A binder at this site on bacterial dTDP-4-dehydrorhamnose 3,5-epimerase faces a mixed chemical problem. The strands and loops present aromatic and aliphatic side chains beside carboxylates, amides and backbone groups, so covering the nonpolar surface risks leaving polar atoms without partners. The starting binder is a 66-residue miniprotein that meets the site with two helices.

Target sequence: MQFKELGIAGAFIIEPNLFSDERGIFRRHYCSEEYAKHGINTGVMQGNVSENPHVHTLRGFHYQNAPHAEGKTISCITGSIYDIVVDLRSDSDTYLKWESVILDTDNRNQLYVPPGCANAFLTTEKKTIIHYYMSELYAPNSYQGFSYKDPEFNFIWPSAVEHISKKDENLPYYFDSLRFIKNT

Starting binder: EMSASEFLRLVQAMQNRIQQAARQARRHGGGGSSSRRRRLRQLQQQARKQVQRMLEMYRASRRRRR

Modelled complex:
């Protein structure tokens, strides 16, 4: 695997090594030893799949707060996504910055999102299947999100959102969400 | 001709321009605020259109490599 760090420290594009023969292609999807060499949390506590039949489907932004802040390894199994990572670590040089990536079946890249960062994706093909590992279990009391339309970040999305859950559509703006946590 | 890394660099350049314009739109206290907000909206619209074109160029480059 080749690990290319983003401007957000601890976030990576992970490029697979491909091994081809007459049966097709083999690639390593996860390796705890290679991850540990790059300071990535090697715990896999949960594996999730989202199946997205429609193009321009948005999921996010999602993250979990400490003590259940997770690292995520995100893979596009079929189709294509445009994914945004947001740095929410208040002691980071890139605090409140974001970066985008493309994950598709041709590049076969994975995205590692470190603890303290949020992500969202917009599908750019129909019938897109996303797999991801998490280093923490789903923890409802730590689970947080904010709107893909949040004006604090000035996100650049490549199309209008055509499909979104009621929950994600109704997510608050990031700083408004922090006031709720303090009051509860 | 468009690589994934080239696409991402161009998105980052647009992001930096928009963030600078957004900071300028917040700093005012005078009569230029409506023109700065209009300029910010224009930059955002231009960036969205450019990202759409670049995504299509990236997809076309993928098809040619097959």
């Amino acid at each position: 695997m080749q690990f290319k760090e983003l401007g957000i420290a601890g976030a990576f594009i992970i490029e697979p090594n491909l091994f081809s023969d007459e049966r097709g292609i083999f690639r390593r999807h996860y390796c705890s030893e290679e991850y540990a060499k790059h300071g990535i949390n090697t715990g896999v506590m949960q594996g999730n799949v989202s199946e997205n039949p429609h193009v321009h489907t948005l999921r996010g932004f999602h993250y979990q707060n400490a003590p259940h802040a997770e690292g995520k390894t995100i893979s596009c199994i079929t189709g294509s996504i445009y994914d945004i990572v947001v740095d929410l670590r208040s002691d980071s040089d890139t605090y409140l910055k974001w970066e985008s990536v493309i994950l598709d079946t041709d590049n076969r890249n994975q995205l590692y999102v470190p603890p303290g960062c949020a992500n969202a994706f917009l599908t750019t093909e129909k019938k897109t299947i996303i797999h991801y590992y998490m280093s923490e279990l789903y923890a409802p009391n730590s689970y947080q999100g904010f709107s893909y339309k949040d004006p604090e970040f000035n996100f650049i999305w490549p199309s209008a959102v055509e499909h979104i859950s009621k929950k994600d559509e109704n997510l608050p703006y990031y700083f408004d969400s922090l006031r709720f946590i303090k009051n509860t | 001709e468009m690589s994934a890394s080239e696409f991402l660099r161009l998105v980052q350049a647009m992001q930096n321009r928009i963030q600078q314009a957004a900071r300028q739109a917040r700093r005012h206290g005078g009569g230029g605020s409506s023109s700065r907000r209009r300029r910010l909206r224009q930059l955002q619209q231009q960036a969205r259109k450019q990202v759409q074109r670049m995504l299509e160029m990236y997809r076309a480059s993928r098809r040619r490599r097959r």

All structures and effects on binding are computed, and none has been tested experimentally. Each variant is built on the reference, the best design up to that point.

## Variant 1: L8Y

Judged against the starting design, L8Y confers improved predicted binding. In helix 1, Leu8 rests against target Val101. Tyrosine keeps that contact, reaches target Ile13 and Ser100, and hydrogen-bonds to the Ile102 backbone, suggesting that a ring with a polar tip suits this surface. L8Y is carried forward.

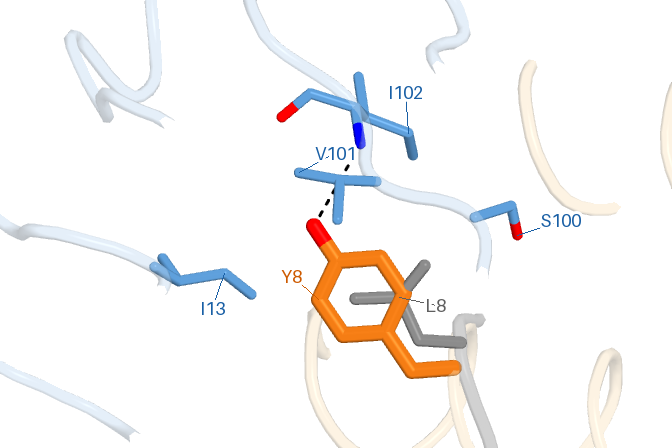
L8Y beside target Ile13, Ser100, Val101 and Ile102, with the old side chain gray, the new one orange and target residues blue. Only one of the repeated predictions is pictured each time, with dashes for its possible hydrogen bonds; the text follows the consensus of the predictions, so the two can differ.

## Variant 2: Q52L

The binder with Q52L is expected to bind less avidly than the reference. Gln52 in helix 2 only grazes target Pro158, whereas leucine sits against it. The added contact does not explain the loss, and Gln52 stays.

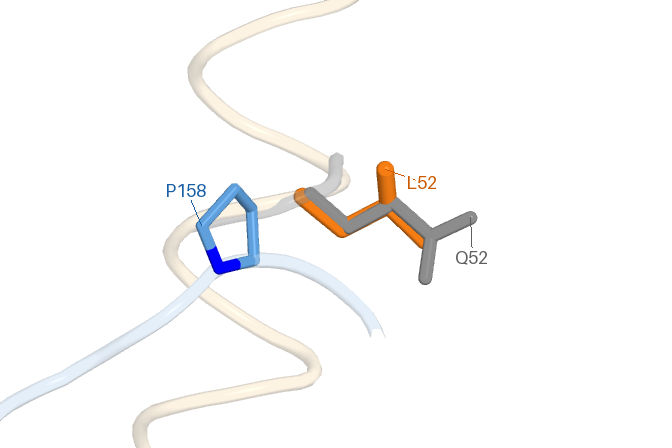
Q52L beside target Pro158.

## Variant 3: Q15R/V51L/R62K

Given Q15R/V51L/R62K, predicted binding rises. Arg15 preserves glutamine's packing and backbone hydrogen bond with target Trp98. Leu51 adds target Tyr82 and Trp157 to valine's contacts with Ile156 and Pro158. Lys62 trades a hydrogen bond to the target's Asp106 backbone for salt bridges with Asp104 and Asp106. Binder Tyr8 also shifts toward target Leu6 and Glu99. Fuller packing and charge pairing may both help, but no substitution is isolated. All three are kept.

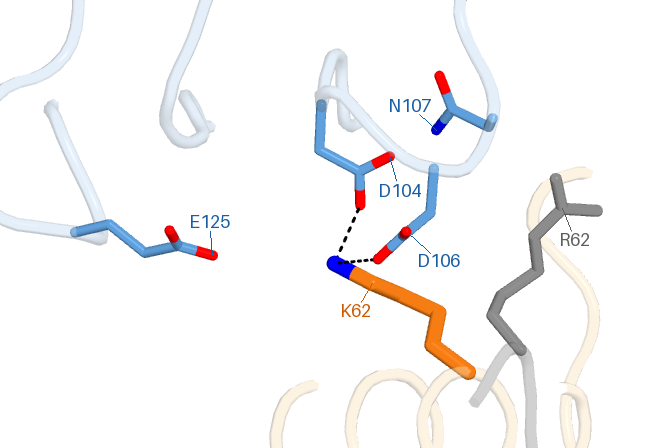
R62K among target Asp104, Asp106, Asn107 and Glu125.

## Variant 4: R15K

Against the reference, R15K confers diminished binding in the model. Lysine engages target Trp98 as arginine does, but binder Phe7 loses target Tyr82, and binder Tyr8 loses target Leu6 and Gly7. The cost may lie in how helix 1 sits. Arg15 is retained.

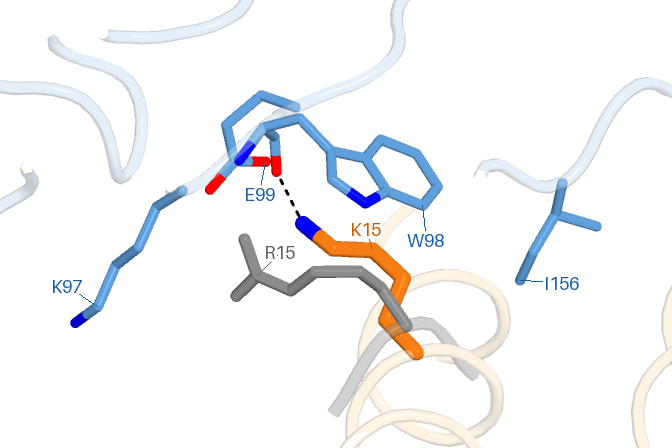
R15K near target Lys97, Trp98 and Glu99.

## Variant 5: L55Y/R59H

The binder with L55Y/R59H is predicted to bind far less avidly. In the reference, Leu55 and Arg59 both lie against target Thr124, to which the arginine also hydrogen-bonds. The variant cannot be placed reliably, so crowding by the rings is only a possibility. Neither substitution is kept.

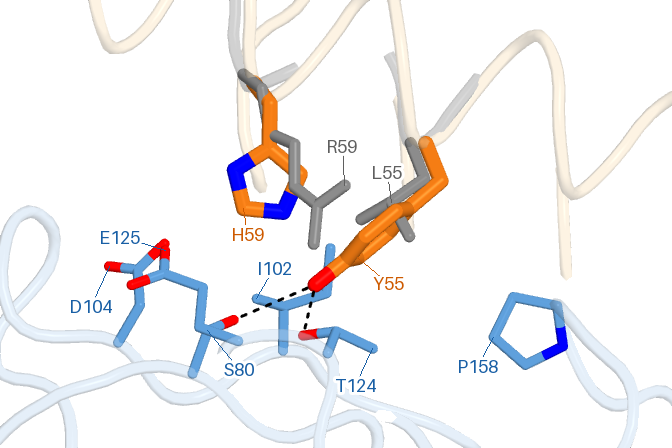
L55Y/R59H near target Thr124, Glu125 and Pro158.

## Variant 6: L40F

With L40F, computed binding stays about level. Phenylalanine in helix 2 settles against target Asn154, which leucine hardly reaches. Binder Ile18 meanwhile loses that same residue, and binder Val11 loses target Trp98, perhaps offsetting the gain. The reference is unchanged.

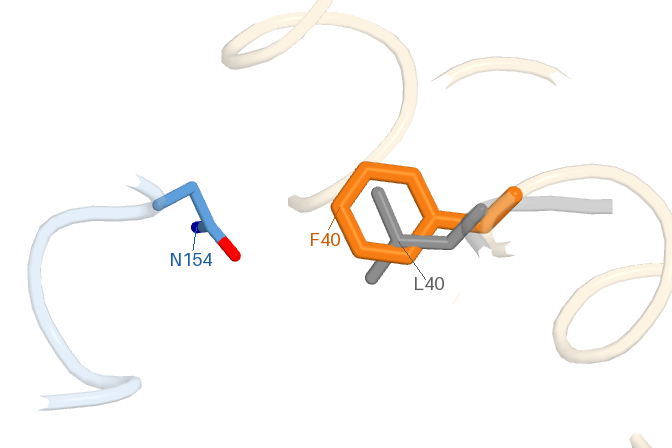
L40F beside target Asn154.

## Variant 7: Q44V/R59Q

Relative to the reference, Q44V/R59Q improves predicted binding. Val44 sits against target Asn154, which Gln44 only brushes, while Gln59 gives up arginine's hydrogen bonds to target Thr124. Binder Arg48 and Leu55 gain contact with target Ile156 and Pro158, respectively. Helix 2 may be seated better, though neither substitution can take sole credit. Both are carried forward.

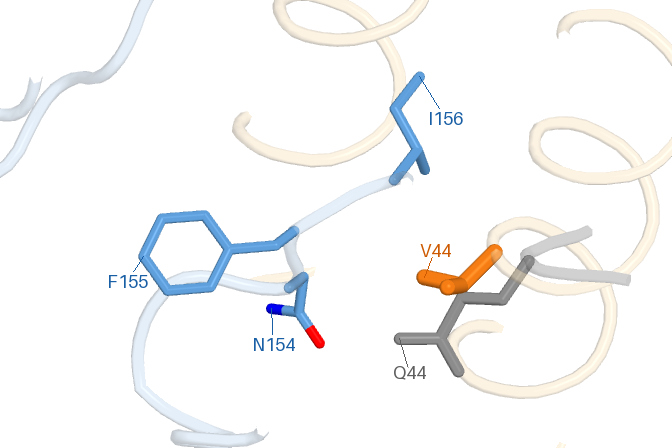
Q44V near target Asn154, Phe155 and Ile156.

## Variant 8: L40K/R48Q/Q52T

The binder with L40K/R48Q/Q52T is expected to bind about as avidly as the reference. Lys40 gains a hydrogen bond to target Asn154, and Thr52 to the target's Pro158 backbone. Gln48 stays against target Ile156 but loses arginine's bond to the Phe155 backbone. Such polar contacts compete with water, which may limit their value. The set is not adopted.

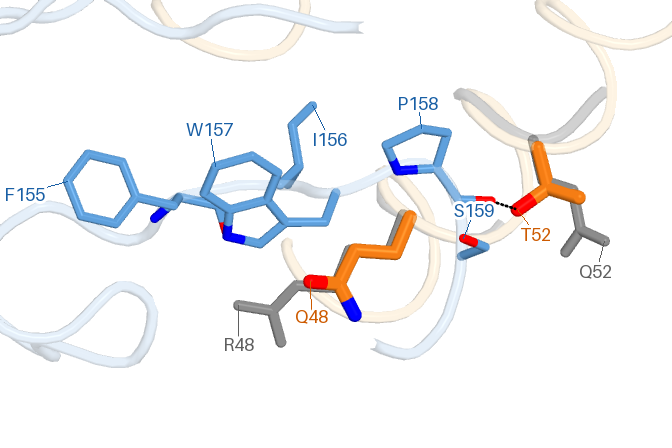
R48Q/Q52T near target Phe155, Ile156 and Pro158.

## Variant 9: Q12I/L55Y

Given Q12I/L55Y, modeled binding drops sharply. Ile12 forfeits glutamine's hydrogen bond to target Glu99. Tyr55 keeps leucine's contacts with target Thr124 and Pro158 and adds His56 and Ser159, but binder Tyr8 loses its packing against target Leu6 and Glu99. The lost bond, the bulky ring or both may be responsible. The pair is discarded.

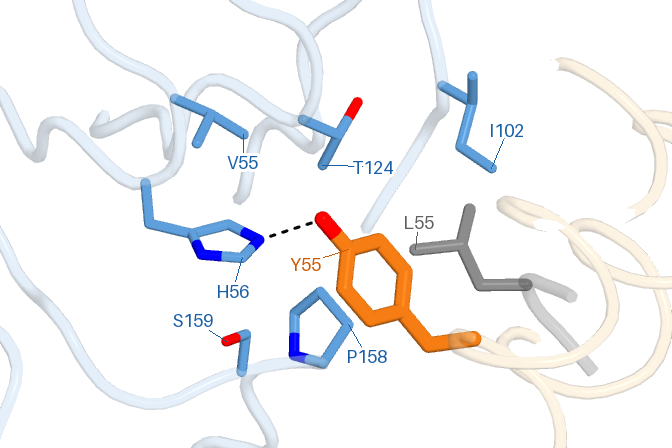
L55Y among target His56, Thr124, Pro158 and Ser159.

## Variant 10: L51H/L55F

Judged against the reference, L51H/L55F greatly diminishes predicted binding. His51 hydrogen-bonds to target Tyr82 but loses Trp157, placing a polar ring in a largely nonpolar patch. Phe55 adds target Ile102, while binder Tyr8 loses target Leu6 and Glu99. Every variant with an aromatic residue at 55 fares poorly, hinting at a size limit, although each carries another substitution. Both leucines stay.

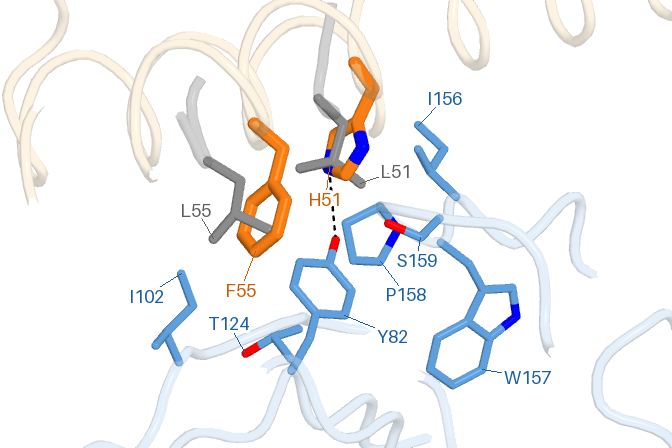
L51H/L55F near target Tyr82, Ile102, Trp157 and Pro158.

## Variant 11: V11M/R48L

The binder with V11M/R48L is expected to bind much less avidly. Val11 lightly borders target Tyr82, Trp98, Ser100 and Ile156, where methionine might not fit. Leucine cannot reproduce the side-chain hydrogen bond from binder Arg48 to the target's Phe155 backbone. With no dependable bound structure, both explanations are tentative. The reference stands.

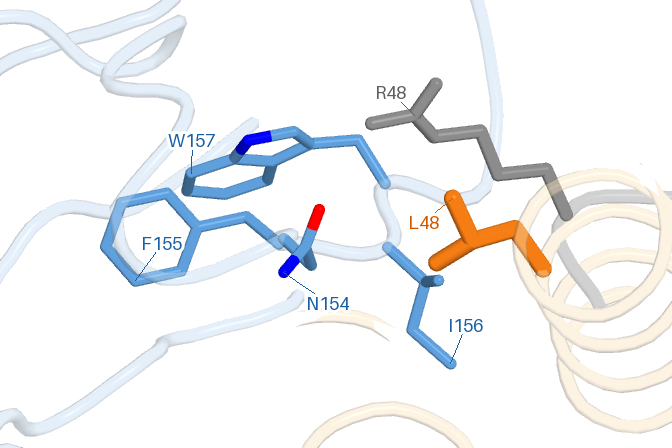
R48L near target Phe155 and Ile156, with the variant overlaid on the reference pose.

## Variant 12: S5E/Y8E/K62Y

With S5E/Y8E/K62Y, predicted binding falls steeply, and the binder's placement is uncertain. Ser5 has no stable contact to lose. However, Y8E puts a carboxylate where tyrosine bonds to target Glu99, and K62Y removes salt bridges to target Asp104 and Glu125. A poorer charge match is plausible, and the set is dropped.

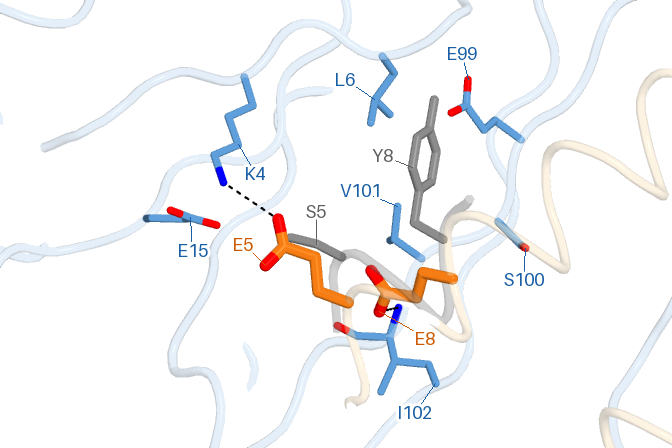
S5E/Y8E near target Lys4, Leu6, Glu15 and Glu99.

## Variant 13: S5F/Y8R

Compared with the reference, S5F/Y8R confers much weaker computed binding. It adds bulk at binder position 5 and removes the ring lying against target Leu6 and Glu99. No reliable arrangement emerges. Variants with either charge at position 8 fare badly, suggesting that the tyrosine matters, though both also alter Ser5. Neither substitution is retained.

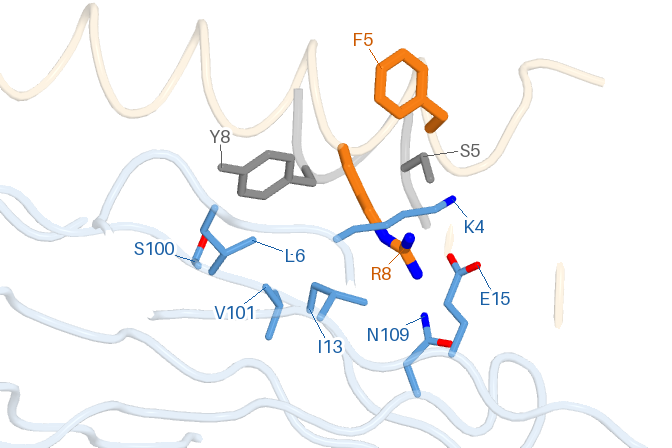
S5F/Y8R near target Lys4, Leu6 and Val101, with the variant overlaid on the reference pose.

## Variant 14: I18Y/A22Q

The binder with I18Y/A22Q is predicted to bind far less avidly. Tyr18 exchanges isoleucine's contact with target Asn154 for a glancing one with Ile156, and binder Gln22, like alanine, scarcely meets Asn154. Binder Phe7 loses target Tyr82, so the larger side chains may unsettle helix 1. The pair is set aside.

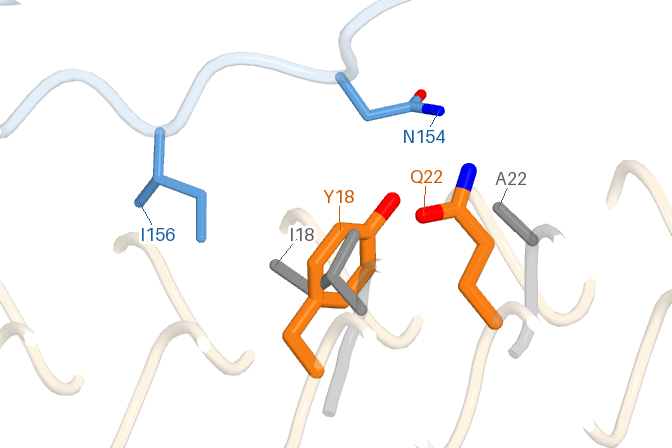
I18Y/A22Q beside target Asn154 and Ile156.

## Variant 15: F7I/L40I

Given F7I/L40I, modeled binding holds roughly level. Ile7 keeps target Ile102 but loses Tyr82, and binder position 40 remains at the fringe of target Asn154. Small gains, such as binder Val11 meeting target Trp98, may compensate. The reference is kept.

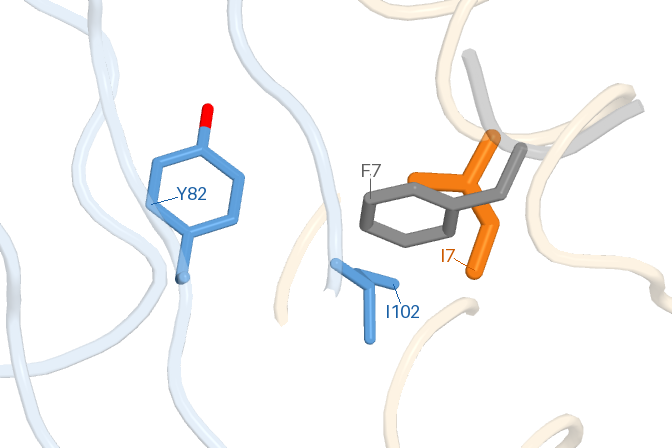
F7I beside target Tyr82 and Ile102.

## Variant 16: F7Y/V44I

Against the reference, F7Y/V44I confers greatly diminished predicted binding. Tyr7 still meets target Tyr82 and Ile102, and Ile44 still meets target Asn154. Binder Tyr8 and Met14 lose packing with target Glu99 and Ile156, respectively, but the contacts do not readily explain so large a drop. The pair is not kept.

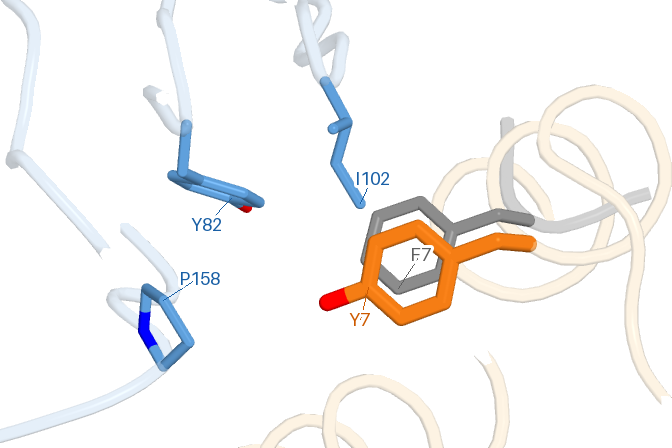
F7Y near target Tyr82, Ile102 and Pro158.

## What the target asks of a binder

The best design is variant 7, carrying L8Y/Q15R/Q44V/V51L/R59Q/R62K. Its interface is modeled with confidence, and its predicted binding is far better than that of the starting design.

Final binder: EMSASEFYRLVQAMRNRIQQAARQARRHGGGGSSSRRRRLRQLVQQARKQLQRMLEMYQASKRRRR

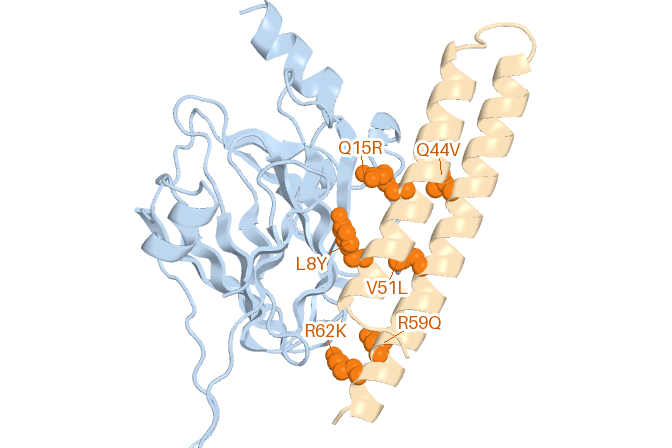
The final complex, with the target pale blue, the binder pale orange and side chains that differ from the start as orange spheres.

The predictions favor an aliphatic center on helix 2, with Leu51 against target Tyr82, Ile156, Trp157 and Pro158, and Leu55 against target Thr124 and Pro158. To one side, binder Val44 meets target Asn154 and binder Arg48 bonds to the target's Phe155 backbone. To the other, target Asp104, Asp106 and Glu125 are matched by hydrogen bonding and positive charge from binder Tyr58, Lys62 and Arg65.

On helix 1, the predictions favor tyrosine at 8, the only gain isolated by a single substitution, and arginine over lysine at 15 beside target Trp98. Position 7 appears to accept phenylalanine or isoleucine against target Ile102, while binder Gln12 offers target Glu99 a polar partner.

They disfavor leucine at binder position 52 and, on the less certain evidence of combined substitutions, aromatic residues at 18 or 55, histidine at 51, charge at 8 and loss of the cation at 62. The pairs V11M/R48L and F7Y/V44I are also disfavored. Extra contacts alone do not ensure better predicted binding, particularly when existing ones are displaced.